Designing an antibody against IscR

IscR is a bacterial helix-turn-helix transcription factor that regulates iron-sulfur cluster assembly. The site considered here is a mostly helical surface with some adjoining loops, mixing hydrophobic, polar and charged side chains.

Target sequence: MLISTKGRYALRVMIDLAEHQADGFIPLRTIAQRQGISEKYLESIIKLLVKAKLLAGLRGKGGGYRLTMAPEQYTVGSILRLTEDSMAPVSCLEPGAEVCSRSGECRTLALWRGLDKVISDYLNGVTLADLMHTDPEGFDYVI

Starting antibody variable domains: VH: EVQLVESGGGLVQPGGSLRLSCAASGYTPLLPFQHWVRQAPGKGLEWVARVNSDSGSTSYNQKFKGRFTLSVDNSKNTAYLQMNSLRAEDTAVYYCARQRPDWWGQGTLVTVSS VL: DIQMTQSPSSLSASVGDRVTITCRSSQSVLTLIGKNSLHWYQQKPGKAPKLLIYTASRLGSGVPSRFSGSGSGTDFTLTISSLQPEDFATYFCSQSLRYPVTFGQGTKVEIK

Predicted starting complex, target first:
Amino acid sequence: MLISTKGRYALRVMIDLAEHQADGFIPLRTIAQRQGISEKYLESIIKLLVKAKLLAGLRGKGGGYRLTMAPEQYTVGSILRLTEDSMAPVSCLEPGAEVCSRSGECRTLALWRGLDKVISDYLNGVTLADLMHTDPEGFDYVI
Amino acid sequence: EVQLVESGGGLVQPGGSLRLSCAASGYTPLLPFQHWVRQAPGKGLEWVARVNSDSGSTSYNQKFKGRFTLSVDNSKNTAYLQMNSLRAEDTAVYYCARQRPDWWGQGTLVTVSS
Amino acid sequence: DIQMTQSPSSLSASVGDRVTITCRSSQSVLTLIGKNSLHWYQQKPGKAPKLLIYTASRLGSGVPSRFSGSGSGTDFTLTISSLQPEDFATYFCSQSLRYPVTFGQGTKVEIK
């Protein structure tokens, strides 16, 4: 499993919109400039997010994009499930992987299924709100 | 807004079984951790189980020694708690909840008594 | 299991008072991304718990700013800066870093 550039950029876009929620709808060009992402590539990512109803768009003057929900209602896992073809750690665990005739003989299959569950639990345990810029509350990263 | 509604509580004899349901409404597909938490009368909160509805991964409080089974039906946006071999000490309000948990239902009462 | 010890178990206060409640975990609840996996809930009689504070210090949706949380690692505090009539309730802390999810025993805040 590799997290794609699309996945990483989708998270950056979602964080950007979460941190600027008070500004209302934000134009695509503004997001692109802040994040250093080409407008054309950003448009493709935003289309996916709007289609899945994670973002709302408004056309015309004063338009742009915003979150549809509070930042604590989005998990990293749910965002990445939209942008990644598969979150599986190995190809034989991907959706639609039915030609693996060796699944009953694979000594490591239980290991990879366990890793798949750990990855899903980890990513679904992190919300967009958790990634927003904030002063670390007593964390100091030394504890 | 996320709304969670429990059902299936009631009176049951010791050794009996019940199946609790938690129906969710509002936009919840992005909140895959689904919990059950219980509260005995006049007591604190006790976590029962959680399922990750994306992976099917479950975690249970070992206190219940496999008597309880958690499952989900994603097409109905509903979680289920199957409770078997019930004991008097299982008498409690059972809440369903999402995520850490962050969102809670109103609870359903389970009474285990002769 | 991570044990959560809350104090006091009850307190009496008047409207307008500053109230503090403490919660101590038996192990650090700090995550790898720098958030403490510690949460505070309010519960009124006959009602479900309601999230007040998540990740030690972040206000839940719709929660008044008179509520605040602080602390790190194992020691955490919930503060109500000016108690209101609707704040008389029982308060719980919890950790969600490791399963089982565990809760403090609760702090009942009563009218003096």

Residues are numbered sequentially along each chain, not by an antibody numbering scheme. Every structure and outcome here comes from computer modelling, with nothing measured in the lab.

At the start, the first heavy-chain loop lies against target L54, M69, Q73 and N124, and the second makes polar contacts with target R81, S120, D121 and N124. The third reaches target E72 and D130, while the light chain meets target V126, A129 and D130. Each trial is built on the baseline, meaning the best design so far.

Trial 1. Heavy-chain F33 rests on target D121, N124 and G125, heavy-chain W103 on target E72 and Q73, and light-chain K35 on target D130. What's the likely effect of heavy-chain F33H and W103K with light-chain K35Y? Prediction: likely a large loss in binding. The model finds no reliable placement for the antibody. Giving up broad, nonpolar rings at heavy-chain 33 and 103 may be costly, though the changes can't be judged separately.

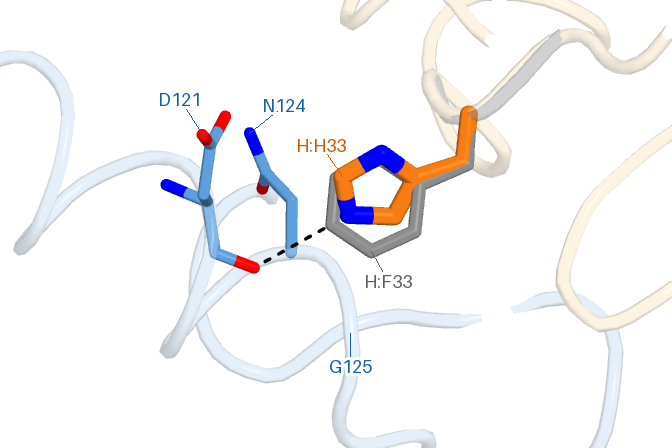
Heavy-chain F33H beside target D121, N124 and G125, with the old side chain gray, the new one orange and the target blue. The close-ups each come from a single predicted structure, whose polar contacts are dashed; only those that persist from model to model count as bonds in the text.

Trial 2. Heavy-chain P29 has no steady contact, heavy-chain Q99 hydrogen-bonds to the backbone of target N124, and light-chain K35 lies against target D130. Could heavy-chain P29W and Q99L with light-chain K35R weaken the interaction? Prediction: unlikely; they should strengthen it, and this becomes the baseline. Heavy-chain W29 covers target L54 and bonds through its backbone to target R81, while heavy-chain L99 meets target T127. Light-chain R35 adds hydrogen bonds to the target backbone at D130 and M132 and touches target T134. Elsewhere, the heavy-chain L30 backbone bonds to target T75, and light-chain R58 to the backbone of target H133. Added hydrophobic contact and arginine's reach as a hydrogen-bond donor may both help.

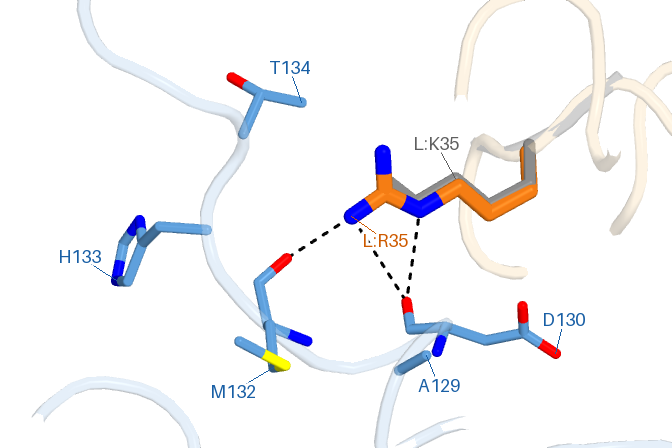
Light-chain K35R with target A129, D130, M132, H133 and T134.

Trial 3. Heavy-chain L30 nestles against target L54 and M69, heavy-chain F33 covers target D121, N124 and G125, and heavy-chain L99 touches target T127. Would a variant with heavy-chain L30G, F33L and L99Q bind less well than the baseline? Prediction: yes, far less well. Its position on the target is uncertain. Each change removes hydrophobic surface, and glycine may also make the loop floppier.

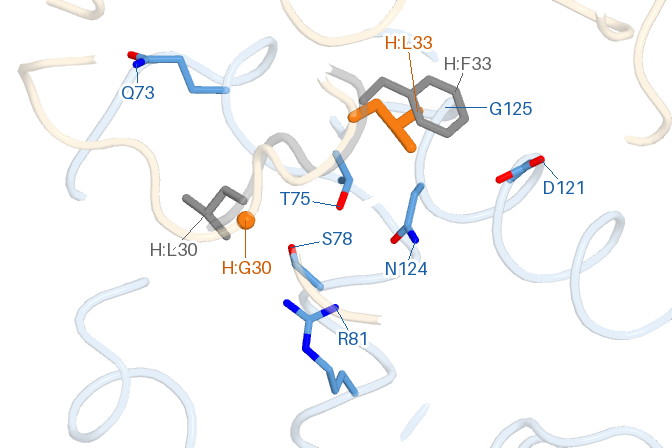
Heavy-chain L30G and F33L with target Q73, T75, S78, R81, D121, N124 and G125.

Trial 4. Heavy-chain P32 sits against target N124, and heavy-chain R100 forms a salt bridge with target D130. What do heavy-chain P32T and R100Y do to the interaction? Prediction: they loosen it greatly. No dependable complex emerges. Tyrosine cannot supply the positive charge for that bridge, and losing proline may relax a useful loop shape.

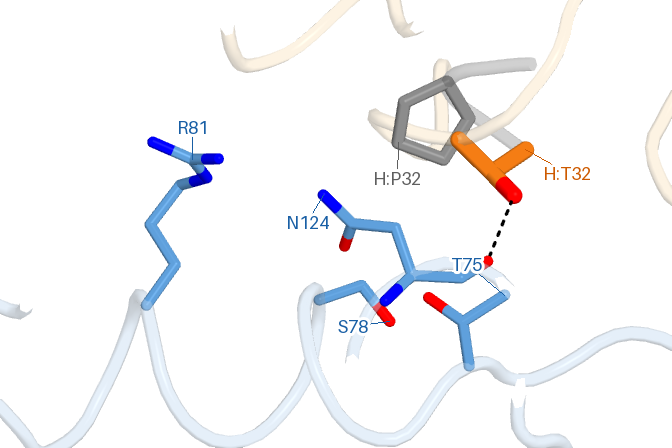
Heavy-chain P32T near target T75, S78, R81 and N124.

Trial 5. Heavy-chain F33 lies across target D121, N124 and G125, with heavy-chain L99 on target T127. Are heavy-chain F33L and L99F an upgrade for binding? Prediction: no, a steep downgrade. The model cannot settle on a binding arrangement. Both positions stay hydrophobic, so shape probably matters: leucine lacks a flat face, and phenylalanine may crowd position 99.

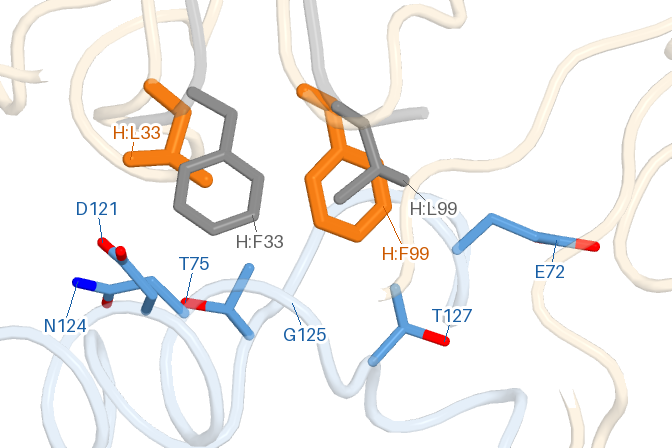
Heavy-chain L99F and F33L with target E72, T75, D121, N124, G125 and T127.

Trial 6. Heavy-chain L30 touches target L54 and M69 while its backbone bonds to target T75 and S78, and light-chain Y54 rests on target A129. What's the likely effect of heavy-chain L30I with light-chain Y54W? Prediction: likely a large loss in binding. Conservative as the changes look, the docking becomes unreliable. Isoleucine branches next to the backbone and could disturb those bonds, or tryptophan may be too bulky.

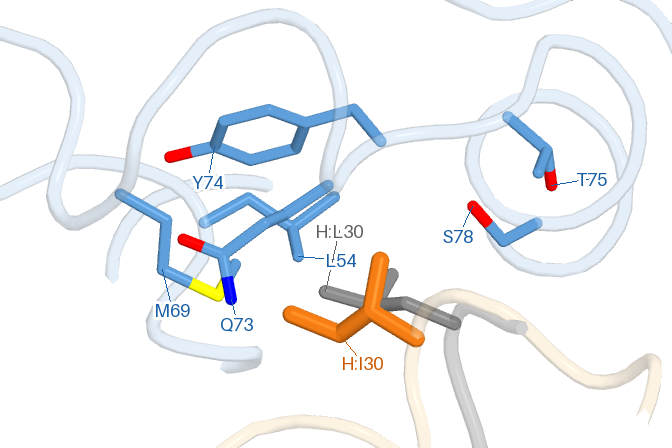
Heavy-chain L30I among target L54, M69, Q73, Y74, T75 and S78.

Trial 7. The heavy-chain G26 backbone bonds to target Q73, heavy-chain N52 hydrogen-bonds to target S120, D121 and N124, and light-chain S61 grazes target E72. Could heavy-chain G26E and N52G with light-chain S61T weaken the interaction? Prediction: yes, they likely weaken it greatly. Neither new heavy-chain residue keeps a steady contact, and light-chain T61 only brushes target A70 and E72. Losing the asparagine amide, which both donates and accepts hydrogen bonds, is a plausible cause.

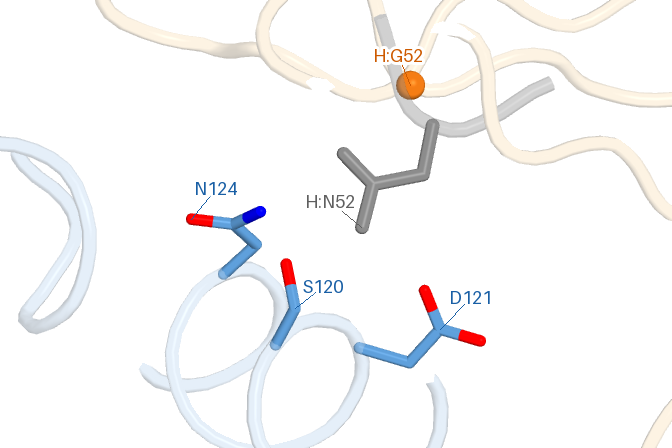
Heavy-chain N52G facing target S120, D121 and N124.

Trial 8. Heavy-chain Y27 leans on target K53 and M69, and heavy-chain L30 on target L54 and M69. Heavy-chain S57 touches target K117 and hydrogen-bonds to target D121. Would a variant with heavy-chain Y27F, L30W and S57E bind less well? Prediction: yes, much less well. The model gives no trustworthy view of the contacts. Tryptophan may overfill the leucine's space, and glutamate could be repelled by target D121.

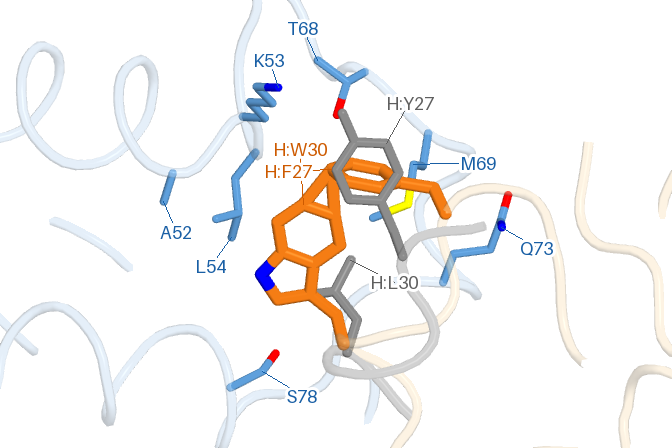
Heavy-chain L30W and Y27F with target A52, K53, L54, T68, M69, Q73 and S78.

Trial 9. Heavy-chain L31 contacts target Q73. Light-chain R35 bonds to the target backbone at D130 and M132, and light-chain R58 at A129, M132 and H133. What do heavy-chain L31R and light-chain R35N and R58K do to the interaction? Prediction: they loosen it sharply. The antibody has no well-defined placement. Asparagine is short, and lysine cannot spread hydrogen bonds as widely as arginine, so the hold on that backbone may suffer.

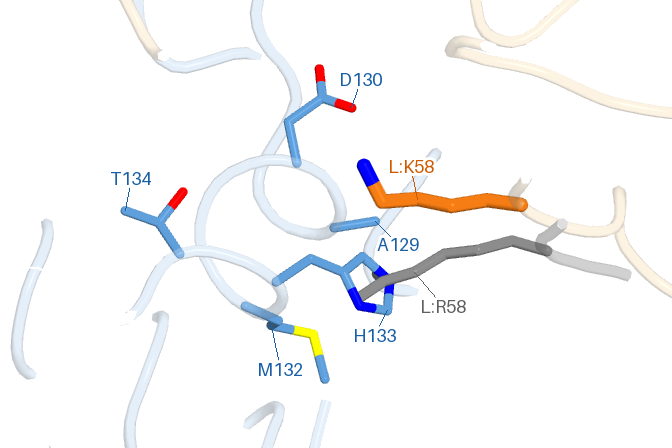
Light-chain R58K with target A129, D130, M132, H133 and T134.

Trial 10. Heavy-chain Y27 meets target K53 and M69, heavy-chain S57 bonds to target D121, and heavy-chain W103 covers target E72 and Q73. Are heavy-chain Y27D, S57E and W103Q an upgrade? Prediction: no, a major downgrade. The modelled complex is too uncertain to read. Lost aromatic surface could explain this, as could the acid again placed near target D121.

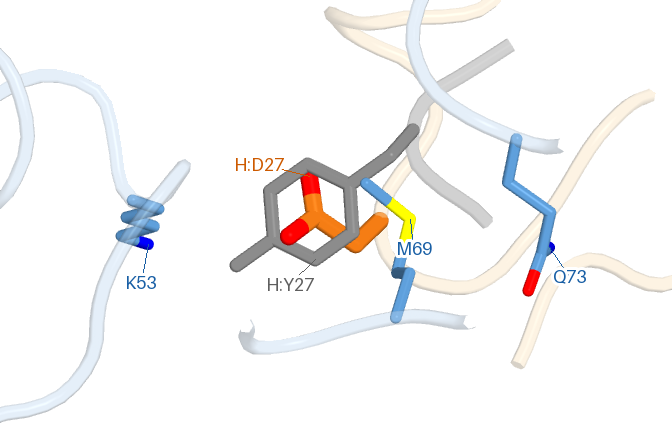
Heavy-chain Y27D near target K53, M69 and Q73.

Trial 11. Heavy-chain L31 sits on target Q73, and heavy-chain R50 forms a salt bridge with target D121. What's the likely effect of heavy-chain L31Y and R50Y? Prediction: likely a large loss in binding. No convincing docking is found. Target D121 probably misses its positive partner, and the larger ring at heavy-chain 31 may not fit.

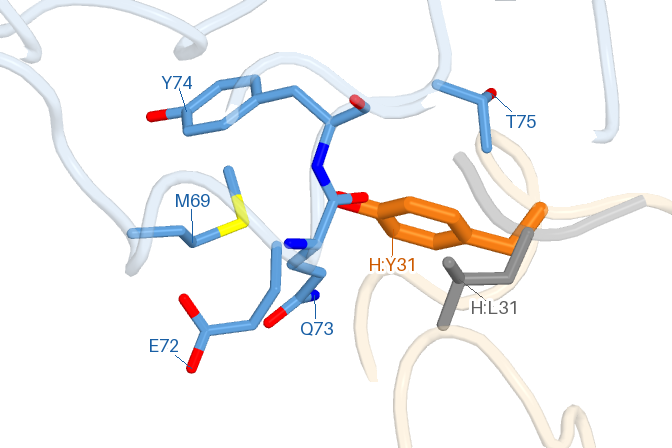
Heavy-chain L31Y, with the variant laid onto the earlier design's pose, beside target M69, E72, Q73, Y74 and T75.

Trial 12. Heavy-chain L30 fits against target L54 and M69, while light-chain S61 skims target E72. Could heavy-chain L30N with light-chain S61D weaken the interaction? Prediction: yes, likely by a lot. The antibody's placement is again in doubt. Asparagine is near leucine in size but too polar for such hydrophobic neighbors, and aspartate may repel target E72.

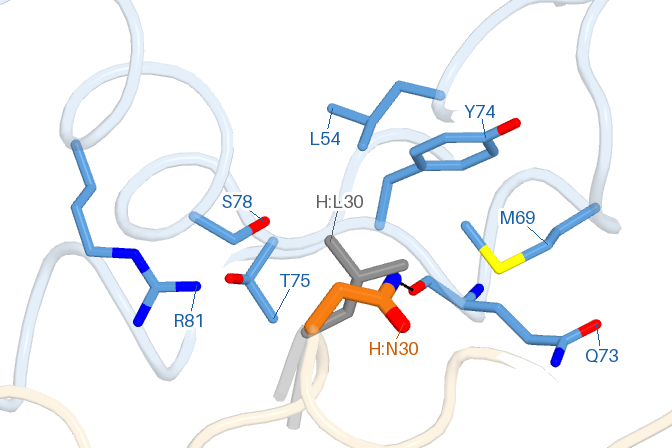
Heavy-chain L30N with target L54, M69, Q73, Y74, T75, S78 and R81.

Trial 13. Light-chain R35 bonds to the target backbone at D130 and M132, while light-chain N36 has no steady contact. Would a variant with light-chain R35K and N36Y bind less well? Prediction: no, it would bind better, and it becomes the baseline. Light-chain K35 merely rests on target D130, and light-chain Y36 makes no lasting contact. Light-chain Y54 now touches and hydrogen-bonds to target E72, while light-chain R58 loses its bond to target H133. The new tyrosine may reposition its neighbors, but the contacts don't clearly explain the gain.

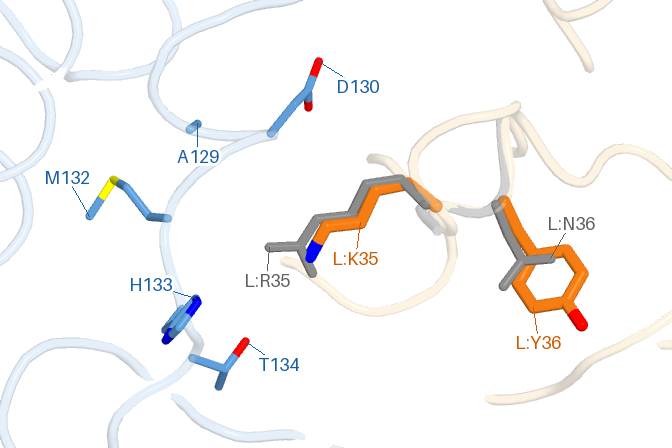
Light-chain R35K and N36Y near target A129, D130, M132, H133 and T134.

Trial 14. Heavy-chain T58 and D102 have no steady contacts, and light-chain K35 lies on target D130. What do heavy-chain T58I and D102T with light-chain K35R do to the interaction? Prediction: they tighten it, giving a new baseline. Heavy-chain I58 stays clear of the target, and heavy-chain T102 grazes target E72. Light-chain R35 regains its bonds to the target backbone at D130 and M132, and light-chain R58 bonds to that of M132. Heavy-chain R100 adds a salt bridge to target E72, which loses its hydrogen bond to light-chain Y54. Removing a nearby aspartate may favor this bridge, though no change is tested alone.

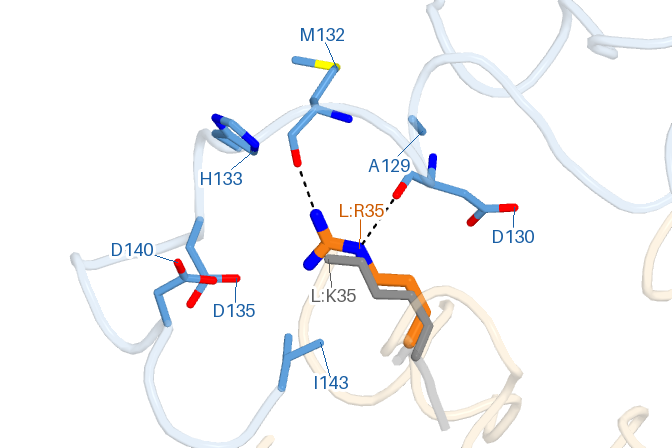
Light-chain K35R with target A129, D130, M132, H133, D135, D140 and I143.

Trial 15. Heavy-chain G26 brushes target Q73, heavy-chain L30 rests on target L54 and M69, and heavy-chain F33 spans target D121, N124 and G125. Are heavy-chain G26Y, L30K and F33L an upgrade? Prediction: no, a downgrade. Heavy-chain Y26 finds no steady partner, heavy-chain K30 only skims target S78, and heavy-chain L33 keeps just target N124. Heavy-chain Y27 leaves target K53 and M69, and light-chain I33 leaves target V126. New contacts from heavy-chain W29 to target M69 and light-chain R58 to target D135 apparently don't compensate. A charge at the hydrophobic patch may be shifting the loop.

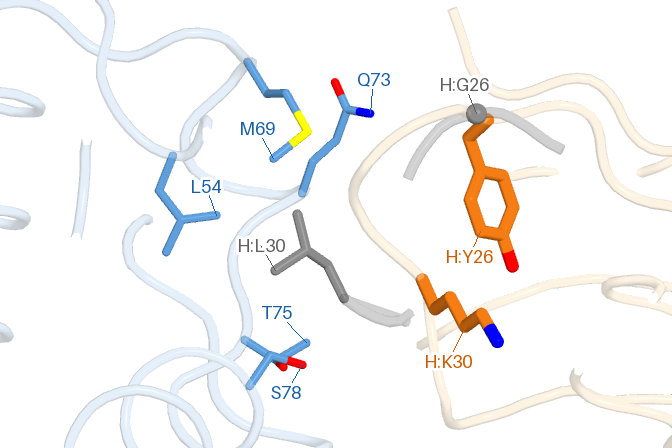
Heavy-chain L30K and G26Y with target L54, M69, Q73, T75 and S78.

Trial 16. Heavy-chain L31 touches target Q73, heavy-chain N52 bonds to target S120, D121 and N124, and heavy-chain T102 grazes target E72. What's the likely effect of heavy-chain L31Q, N52K and T102R? Prediction: likely a large loss in binding. The model cannot place the antibody with confidence. Positive charges near acidic residues sound attractive, but lysine is probably too long to stand in for asparagine and cannot accept hydrogen bonds.

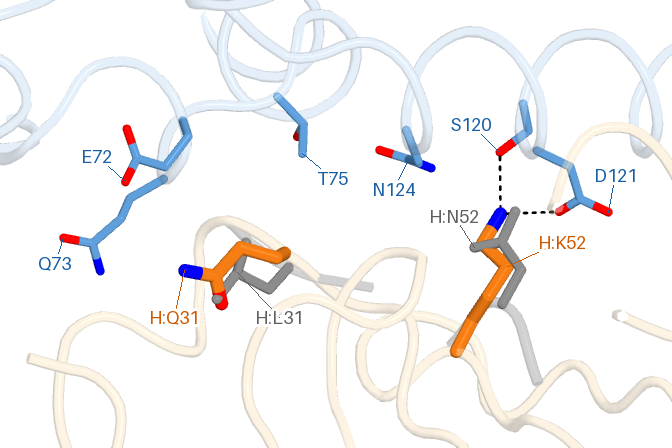
Heavy-chain N52K and L31Q with target E72, Q73, T75, S120, D121 and N124.

The best design is the one from trial 14, carrying heavy-chain P29W, T58I, Q99L and D102T and light-chain K35R and N36Y. Its interface is confidently modelled, and it is predicted to bind far better than the starting antibody.

Final sequences: VH: EVQLVESGGGLVQPGGSLRLSCAASGYTWLLPFQHWVRQAPGKGLEWVARVNSDSGSISYNQKFKGRFTLSVDNSKNTAYLQMNSLRAEDTAVYYCARLRPTWWGQGTLVTVSS VL: DIQMTQSPSSLSASVGDRVTITCRSSQSVLTLIGRYSLHWYQQKPGKAPKLLIYTASRLGSGVPSRFSGSGSGTDFTLTISSLQPEDFATYFCSQSLRYPVTFGQGTKVEIK

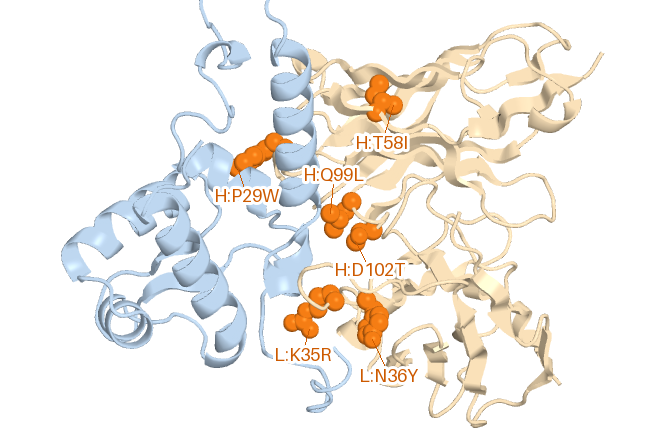
The whole final complex, with the target pale blue, the antibody pale orange and side chains that differ from the start as orange spheres.

So what does IscR want from a binder? Since changes always come in groups, the lessons for single positions are inferences. The predictions favor well-fitted hydrophobic side chains over target L54 and M69, supplied by heavy-chain Y27, W29 and L30. Every variant replacing that leucine fares worse. They also favor heavy-chain L31 and W103 at target Q73, heavy-chain P32 and the flat ring of F33 at target N124, and heavy-chain L99 at target T127.

Around target D121, the favored partners are heavy-chain R50 for charge and the compact N52 and S57 for hydrogen bonds, with heavy-chain D54 pairing with target R81. Heavy-chain R100 links target E72 and D130. Light-chain R35 and R58 bond to the target backbone between A129 and M132, although lysine at 35 also appears in an improved design.

The predictions argue against acids near target D121 or E72, polar or oversized residues at heavy-chain 30, and trading salt-bridging arginines for tyrosines. The modelled gains all include changes at positions that previously had no steady contact, and they leave heavy-chain residues 30 to 33, R50 and N52 intact.